The target is a bacterial sulfurtransferase of the TusA family.

Target sequence: MDLTNINPEQLLNTCGLTCPMPLLKTKKFLKGMKEGQILEIHGNDPGSKNDIPAWGNKNGNEFLGMSDIDDGVTRYFIKKG

Starting nanobody, numbered sequentially along the chain: QVQLVESGGGLVQPGGSLRLSCAASRSISSFFYMGWYRQAPGKERESVASHDRSGRTEYADSVKGRFTISRDNAKNTVYLQMNSLKPEDTAVYYCTTASYDDDELSWGQGTQVTVSS

Computed backbone of the complex, before any changes:
């Protein structure tokens, strides 16, 4: 997925949190979003690199991709289904 | 909803051991996170030990080398082996889990561990 063309509607910062909290907060945040909206998630928990993609295609949602940025932070992108 | 039932708590002398069990109402292979928290009187609940689906474990610094989390998928049970117990380990211990299908942590009702002479 080419992430340079994604324009997320919402940003959720989970930096400083560890498993299972980044995924749990992502799930709760997505429940409040409208179908078709894109959530960008930031996190620095290594376990989330497995958890967020594994969950991101469930329940009609679409995991669009992830990329690492500075300071050990990873960006994840999920489209609300 | 998953139901979690802790057991194995009790009164033990300093230097002693206890093994806590947490029985789950459904297959524990479906959880991406299983863990133990504890809460001493007047203090905030704190993470003690955790186990993810890939087998990675984490421990609070105060219990490293003394406590071991494990699981038995056939028995749907998570364990906390507590060795070299100290009075500061006195707390209510809670089992907790998260699955990809659940939006929040599931919690047991807790089991009391008291370490005293």
């Amino acid at each position: 997925m080419d992430l340079t063309n994604i324009n997320p509607e919402q940003l959720l910062n989970t930096c400083g949190l560890t498993c299972p909290m980044p995924l749990l907060k992502t799930k709760k945040f997505l429940k409040g979003m409208k179908e078709g909206q894109i959530l960008e998630i930031h996190g620095n928990d290594p376990g989330s690199k497995n958890d967020i993609p594994a969950w991101g295609n469930k329940n009609g949602n679409e995991f669009l991709g992830m990329s690492d940025i500075d300071d050990g932070v990873t960006r994840y992108f999920i489209k609300k289904g | 909803q998953v139901q979690l039932v802790e057991s194995g708590g009790g009164l033990v002398q300093p230097g002693g051991s206890l093994r806590l069990s947490c029985a789950a109402s459904r297959s524990i292979s479906s959880f991406f996170y299983m863990g133990w928290y504890r809460q001493a009187p007047g203090k905030e609940r704190e993470s003690v030990a955790s186990h993810d689906r890939s087998g990675r474990t984490e421990y609070a610094d105060s219990v490293k080398g003394r406590f071991t989390i494990s699981r038995d998928n056939a028995k749907n049970t998570v364990y906390l082996q507590m060795n070299s117990l100290k009075p500061e380990d006195t707390a209510v211990y809670y089992c907790t889990t998260a699955s990809y299908d659940d939006d929040e942590l599931s919690w047991g009702q807790g089991t009391q561990v008291t370490v005293s002479s």

All structures are computed, and every change in binding reflects a prediction model's assessment of the interface, not a measurement.

What does R53S+E58D+D102E do to the starting nanobody?

Result: Predicted affinity increases, and this mutant becomes the incumbent. The start has no reliable docked pose, but now S53 in CDR2 hydrogen-bonds to target D51, and E102 in CDR3 makes a backbone hydrogen bond with target K27. D58 has no lasting contact, and the three contributions cannot be separated.

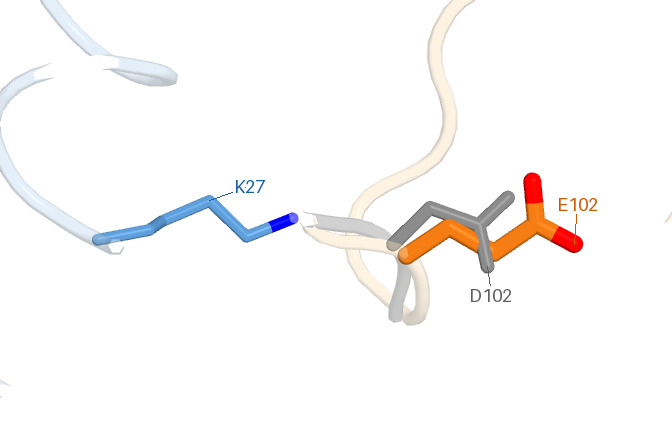
D102E beside target K27, with the old side chain gray, the new one orange and target residues blue. In every panel, a dashed line is a polar contact in that particular model; the text follows the consensus of the predictions, so the two can differ.

How does F32L+E104D fare?

Result: The calculation strongly disfavors it, finding no dependable pose. In the incumbent, F32 in CDR1 lies against target C19, P20, L23, L24 and D51, while E104 in CDR3 rests on target K28. Leucine may be too small for that broad, mostly nonpolar patch.

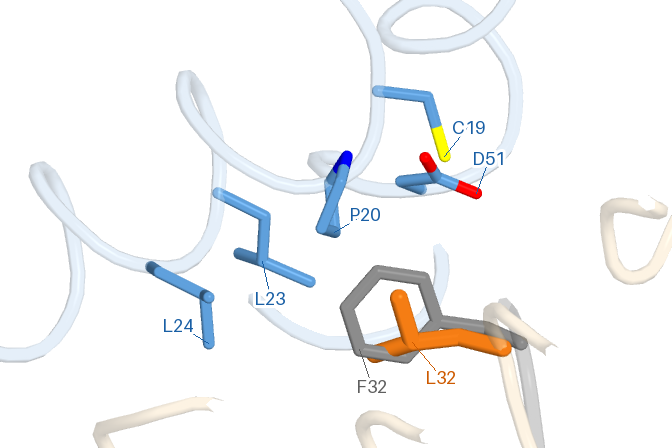
F32L overlaid on the incumbent's pose, with target C19, P20, L23, L24 and D51.

What about F32P+Y33K+E104W?

Result: Predicted affinity decreases sharply, and the model cannot place the binder. Both CDR1 rings go, including Y33, which covers target C19 and P20. Proline constrains the backbone, lysine brings charge to a nonpolar contact, and tryptophan removes an acid beside target K28. Any of these could hurt.

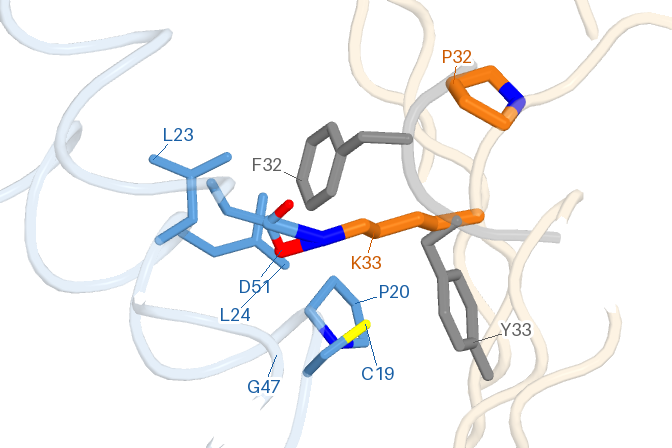
Y33K and F32P with target C19, P20, L23, L24, G47 and D51.

Where does F32H+Y100L+D101T lead?

Result: It is predicted to be very harmful, with no settled pose. The incumbent's Y100 in CDR3 nestles against target L23, A54, W55 and K58 and hydrogen-bonds to K27 and W55 through backbone atoms, whereas D101 only grazes K27. A more polar ring at 32 and no ring at 100 probably weaken two packing sites together.

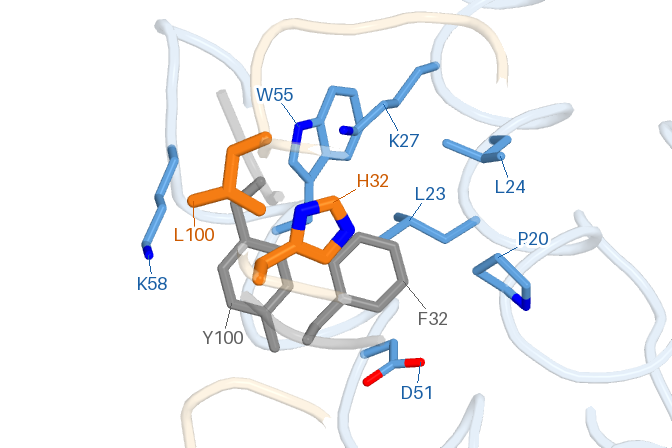
Y100L and F32H with target P20, L23, L24, K27, D51, W55 and K58.

What follows from Y100I+L105D?

Result: Predicted affinity decreases steeply, and docking becomes uncertain. Branched isoleucine may not reproduce tyrosine's flat face near target W55. In CDR3, aspartate also puts a charge where L105 lay against nonpolar target L24.

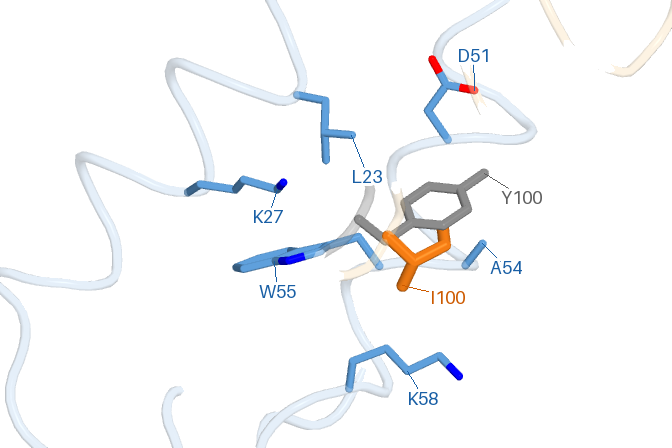
Y100I with target L23, K27, D51, A54, W55 and K58.

How is S53K+R56E+Y100W received?

Result: The calculation disfavors it and offers no trustworthy pose. The mutations replace the serine bonded to target D51, reverse the charge of CDR2's R56 against target P46, and enlarge the ring at 100. Crowding is plausible at either 53 or 100.

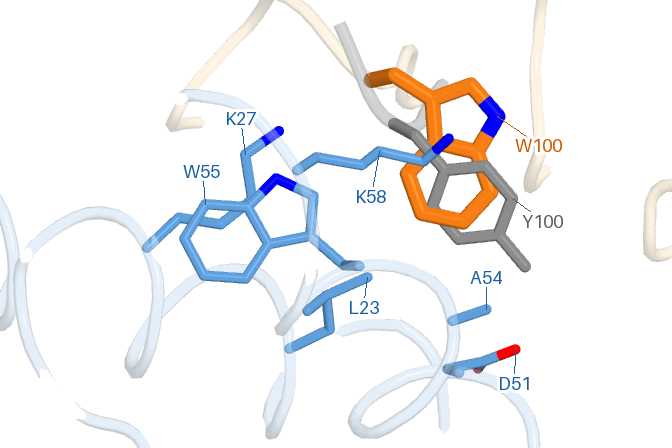
Y100W with target L23, K27, D51, A54, W55 and K58.

What happens with Y33E+E104M?

Result: This pair is predicted to be highly harmful, leaving the binder without a clear placement. Glutamate is probably a poor substitute for the ring covering target C19 and P20, and methionine gives up the negative charge near target K28.

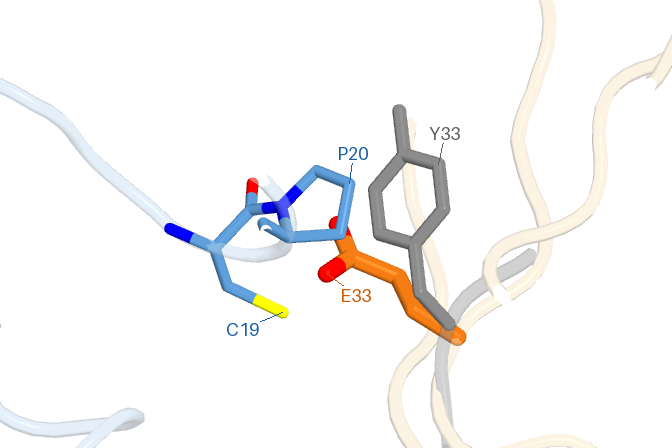
Y33E overlaid on the incumbent's pose, with target C19 and P20.

And E102D+E104D+L105A?

Result: These are predicted to be harmless, with about the same outcome, so the incumbent stays. D102 keeps the backbone hydrogen bond with target K27, which needs no particular side-chain length. D104 leaves target K28 and, like A105, only brushes target L24. The lost packing seems dispensable.

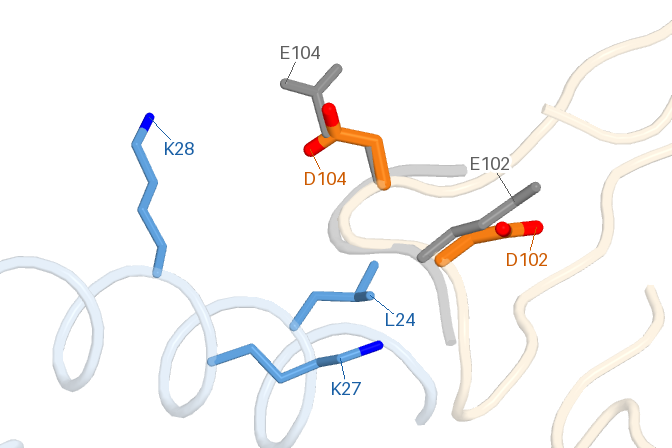
E102D and E104D with target L24, K27 and K28.

What comes of Y33L+D52S+Y100F?

Result: It is heavily disfavored by the calculation, and no convincing pose remains. D52 in CDR2 only skims target C19 and G47, so suspicion falls more on the tyrosines. Position 33 loses its ring and position 100 its hydroxyl, though neither loss is tested alone.

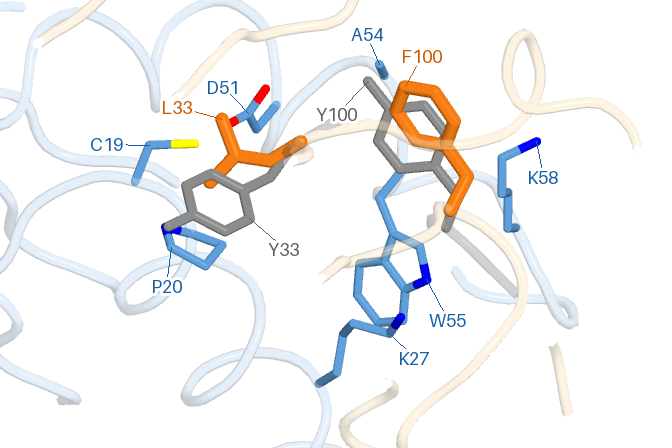
Y100F and Y33L overlaid on the incumbent's pose, with target C19, P20, K27, D51, A54, W55 and K58.

How does D52H+R56F+E104D compare?

Result: The calculation favors it, and it becomes the incumbent. Where D52 scarcely reached the target, H52 packs against C19, G47 and D51 and hydrogen-bonds to D51. Removing an acid near another acid plausibly helps. F56 retains the contact with target P46, and D104 now forms a salt bridge with target K28. Binder Y100 also gains a hydrogen bond to target D51, while binder D103 loses its packing on target K31.

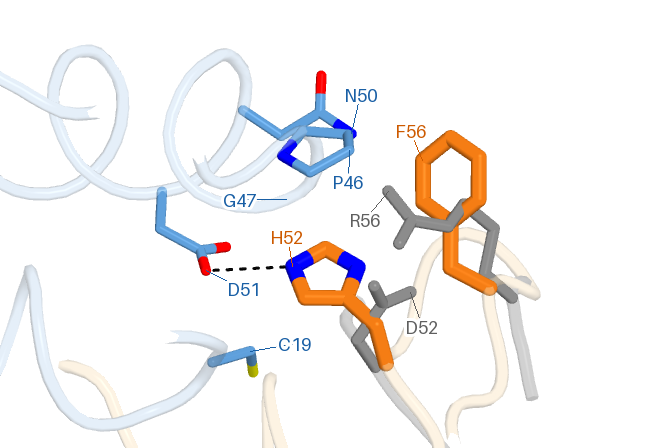
D52H and R56F with target C19, P46, G47, N50 and D51.

What does S54A+T57I change?

Result: It is predicted to be helpful, and both CDR2 mutations are carried forward. A54 grazes target N50 just as serine did, and position 57 has no consistent contact before or after. Binder F56 gains packing on target G47, perhaps through a shift of the loop, but the contacts explain little here.

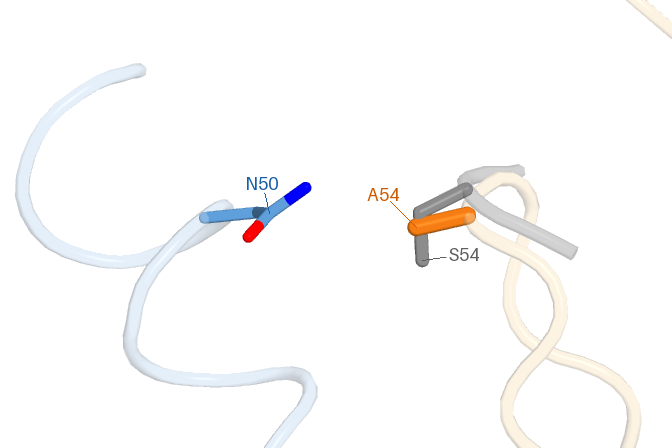
S54A beside target N50.

What is the effect of Y33Q+E102R+L105N?

Result: Predicted affinity decreases greatly, and the pose is no longer reliable. Polar amides replace the side chains lying on target C19, P20 and L24. Arginine also brings a positive charge close to target K27, which may repel it.

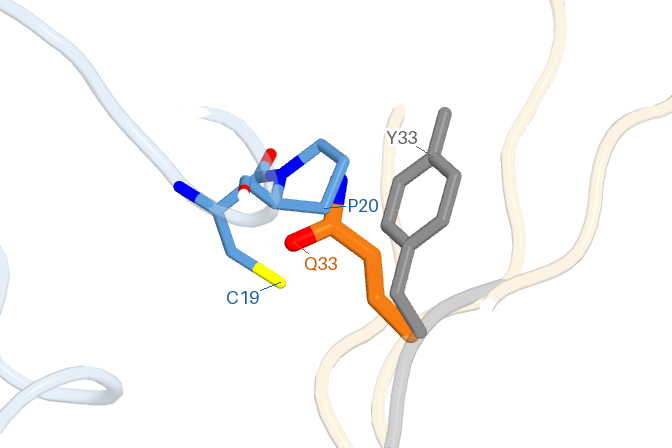
Y33Q overlaid on the incumbent's pose, with target C19 and P20.

What about S99Q+L105A?

Result: Predicted affinity increases, giving a new incumbent, although both CDR3 positions lose direct contact. Q99 gives up serine's backbone hydrogen bond with target K27, and A105 only brushes target P20, M21 and L24.

The gains lie elsewhere in the binder. F32 packs on target L24, and Y33 and framework Y37 hydrogen-bond to the backbone of target C19 and T18, respectively. Meanwhile F32 leaves target C19, H52 loses a bond to the backbone of target G47, and F56 leaves target P46. The binder may be settling differently, though L105A brought no gain in its earlier combination.

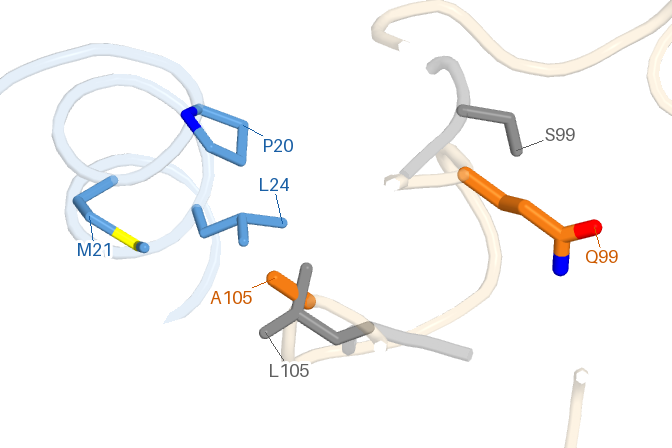
L105A and S99Q with target P20, M21 and L24.

How does Y100N+D103L turn out?

Result: It is predicted to be severely harmful. N100 keeps the backbone bond with target K27 and contact with K58, but loses L23 and W55. L103 packs against target K27, K28 and K31, yet cannot make aspartate's salt bridge with K31. Binder Q99 gains a backbone bond with K27, apparently too little to offset the missing ring and charge.

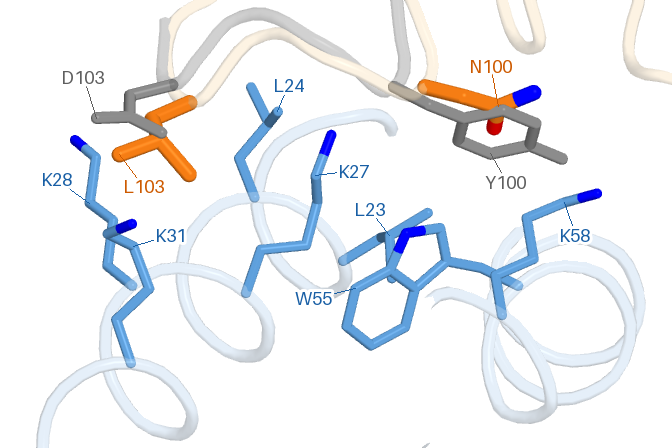
Y100N and D103L with target L23, L24, K27, K28, K31, W55 and K58.

What does A98W+A105T bring?

Result: The calculation strongly disfavors it and cannot dock it with confidence. A98 in CDR3 sits against target P20 and L24, where tryptophan probably has no room. Threonine adds bulk and polarity beside the same residues.

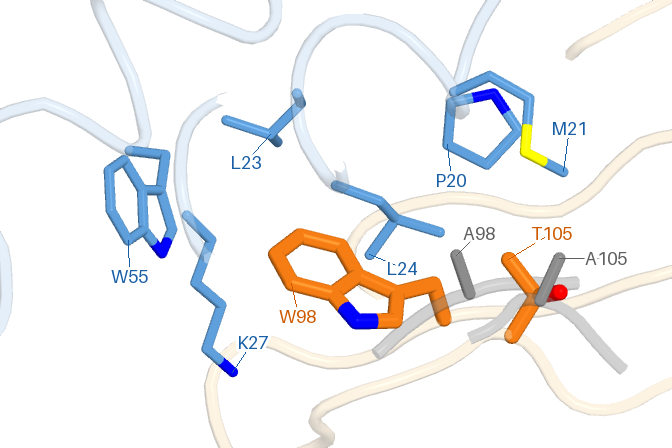
A98W and A105T with target P20, M21, L23, L24, K27 and W55.

Where does Y33V+S53L+E102D leave the design?

Result: Predicted affinity decreases substantially. V33 still packs on target C19 and P20 but loses the hydrogen bond to C19's backbone, and L53 loses serine's hydrogen bonds with target N50. D102 keeps its bond with target K27, so the missing hydroxyls are likelier causes. Binder A105 gains packing on target P20, but binder H52 loses packing on target D51, and binder D103 and D104 lose their packing and salt bridge, respectively, with target K28.

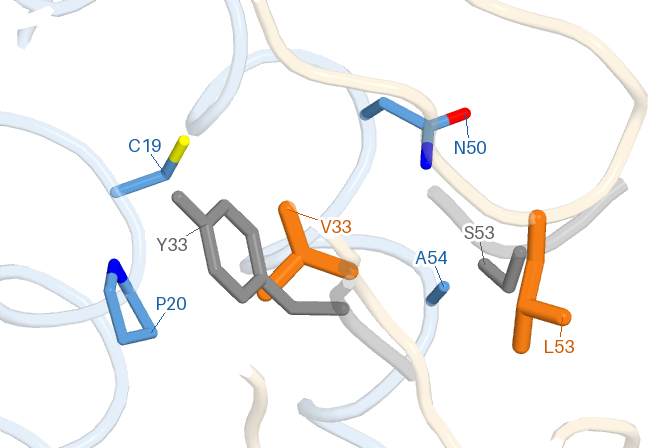
Y33V and S53L with target C19, P20, N50 and A54.

What is the verdict on Y33F+H52Q?

Result: This mutant is predicted to be very harmful. F33 preserves the packing but lacks the hydroxyl to bond with target C19. Q52 retains C19 while losing target G47 and D51. Binder Y37 also loses its bonds to target T18, and binder F32 trades target L24 for C19. New bonds from binder S53 and Q99 to target D51 and K27 do not appear to compensate.

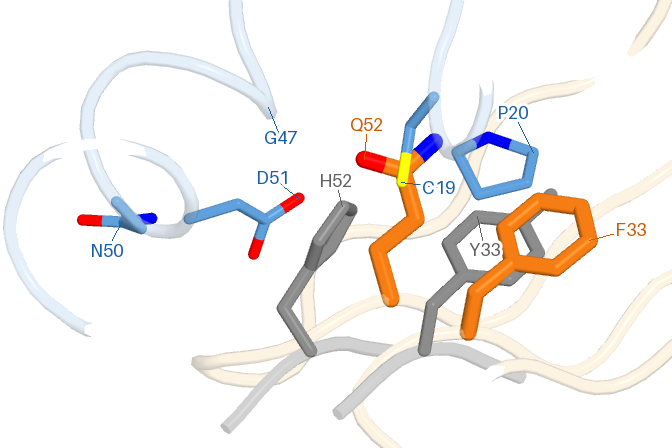
H52Q and Y33F with target C19, P20, G47, N50 and D51.

The best design is the incumbent reached with S99Q+L105A, which also carries D52H+R53S+S54A+R56F+T57I+E58D+D102E+E104D. The calculation favors it far above the start, with moderate confidence in its interface.

Final sequence: QVQLVESGGGLVQPGGSLRLSCAASRSISSFFYMGWYRQAPGKERESVASHHSAGFIDYADSVKGRFTISRDNAKNTVYLQMNSLKPEDTAVYYCTTAQYDEDDASWGQGTQVTVSS

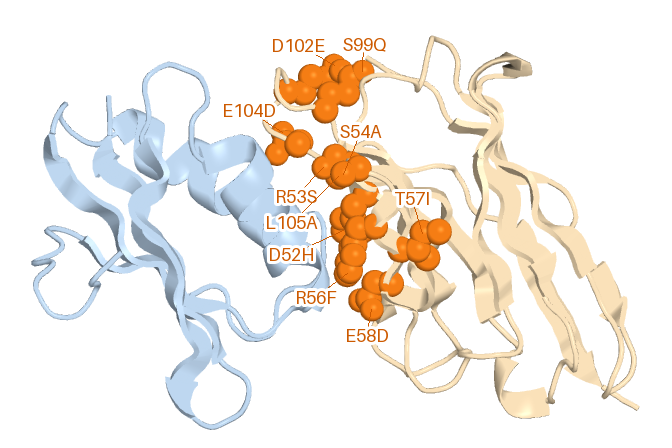
The final complex, with the target pale blue, the binder pale orange and side chains differing from the start as orange spheres.

What, then, does this target want from a binder? Since every mutation was tested in combination, the preferences at individual positions are inferences. The predictions favor aromatic cover for its nonpolar surface: binder F32 on target P20, L23 and L24, Y33 on C19 and P20, and Y100 against L23, W55 and K58. Small side chains suit binder positions 98 and 105, while framework Y37 and S47 meet target T18 and W107 meets target M21.

Around target G47, N50 and D51, the predictions favor binder H52 and S53 for hydrogen bonding, with F56 packing alongside. Target K28 and K31 pair with acids at binder positions 104 and 103, and target K27 with backbone bonds at 100 and 102. The changes to avoid, by these calculations, are replacing F32, Y33 or Y100, even with another ring, adding bulk at 53 or 98, putting polar residues at 105, and removing the acids that face the target's lysines.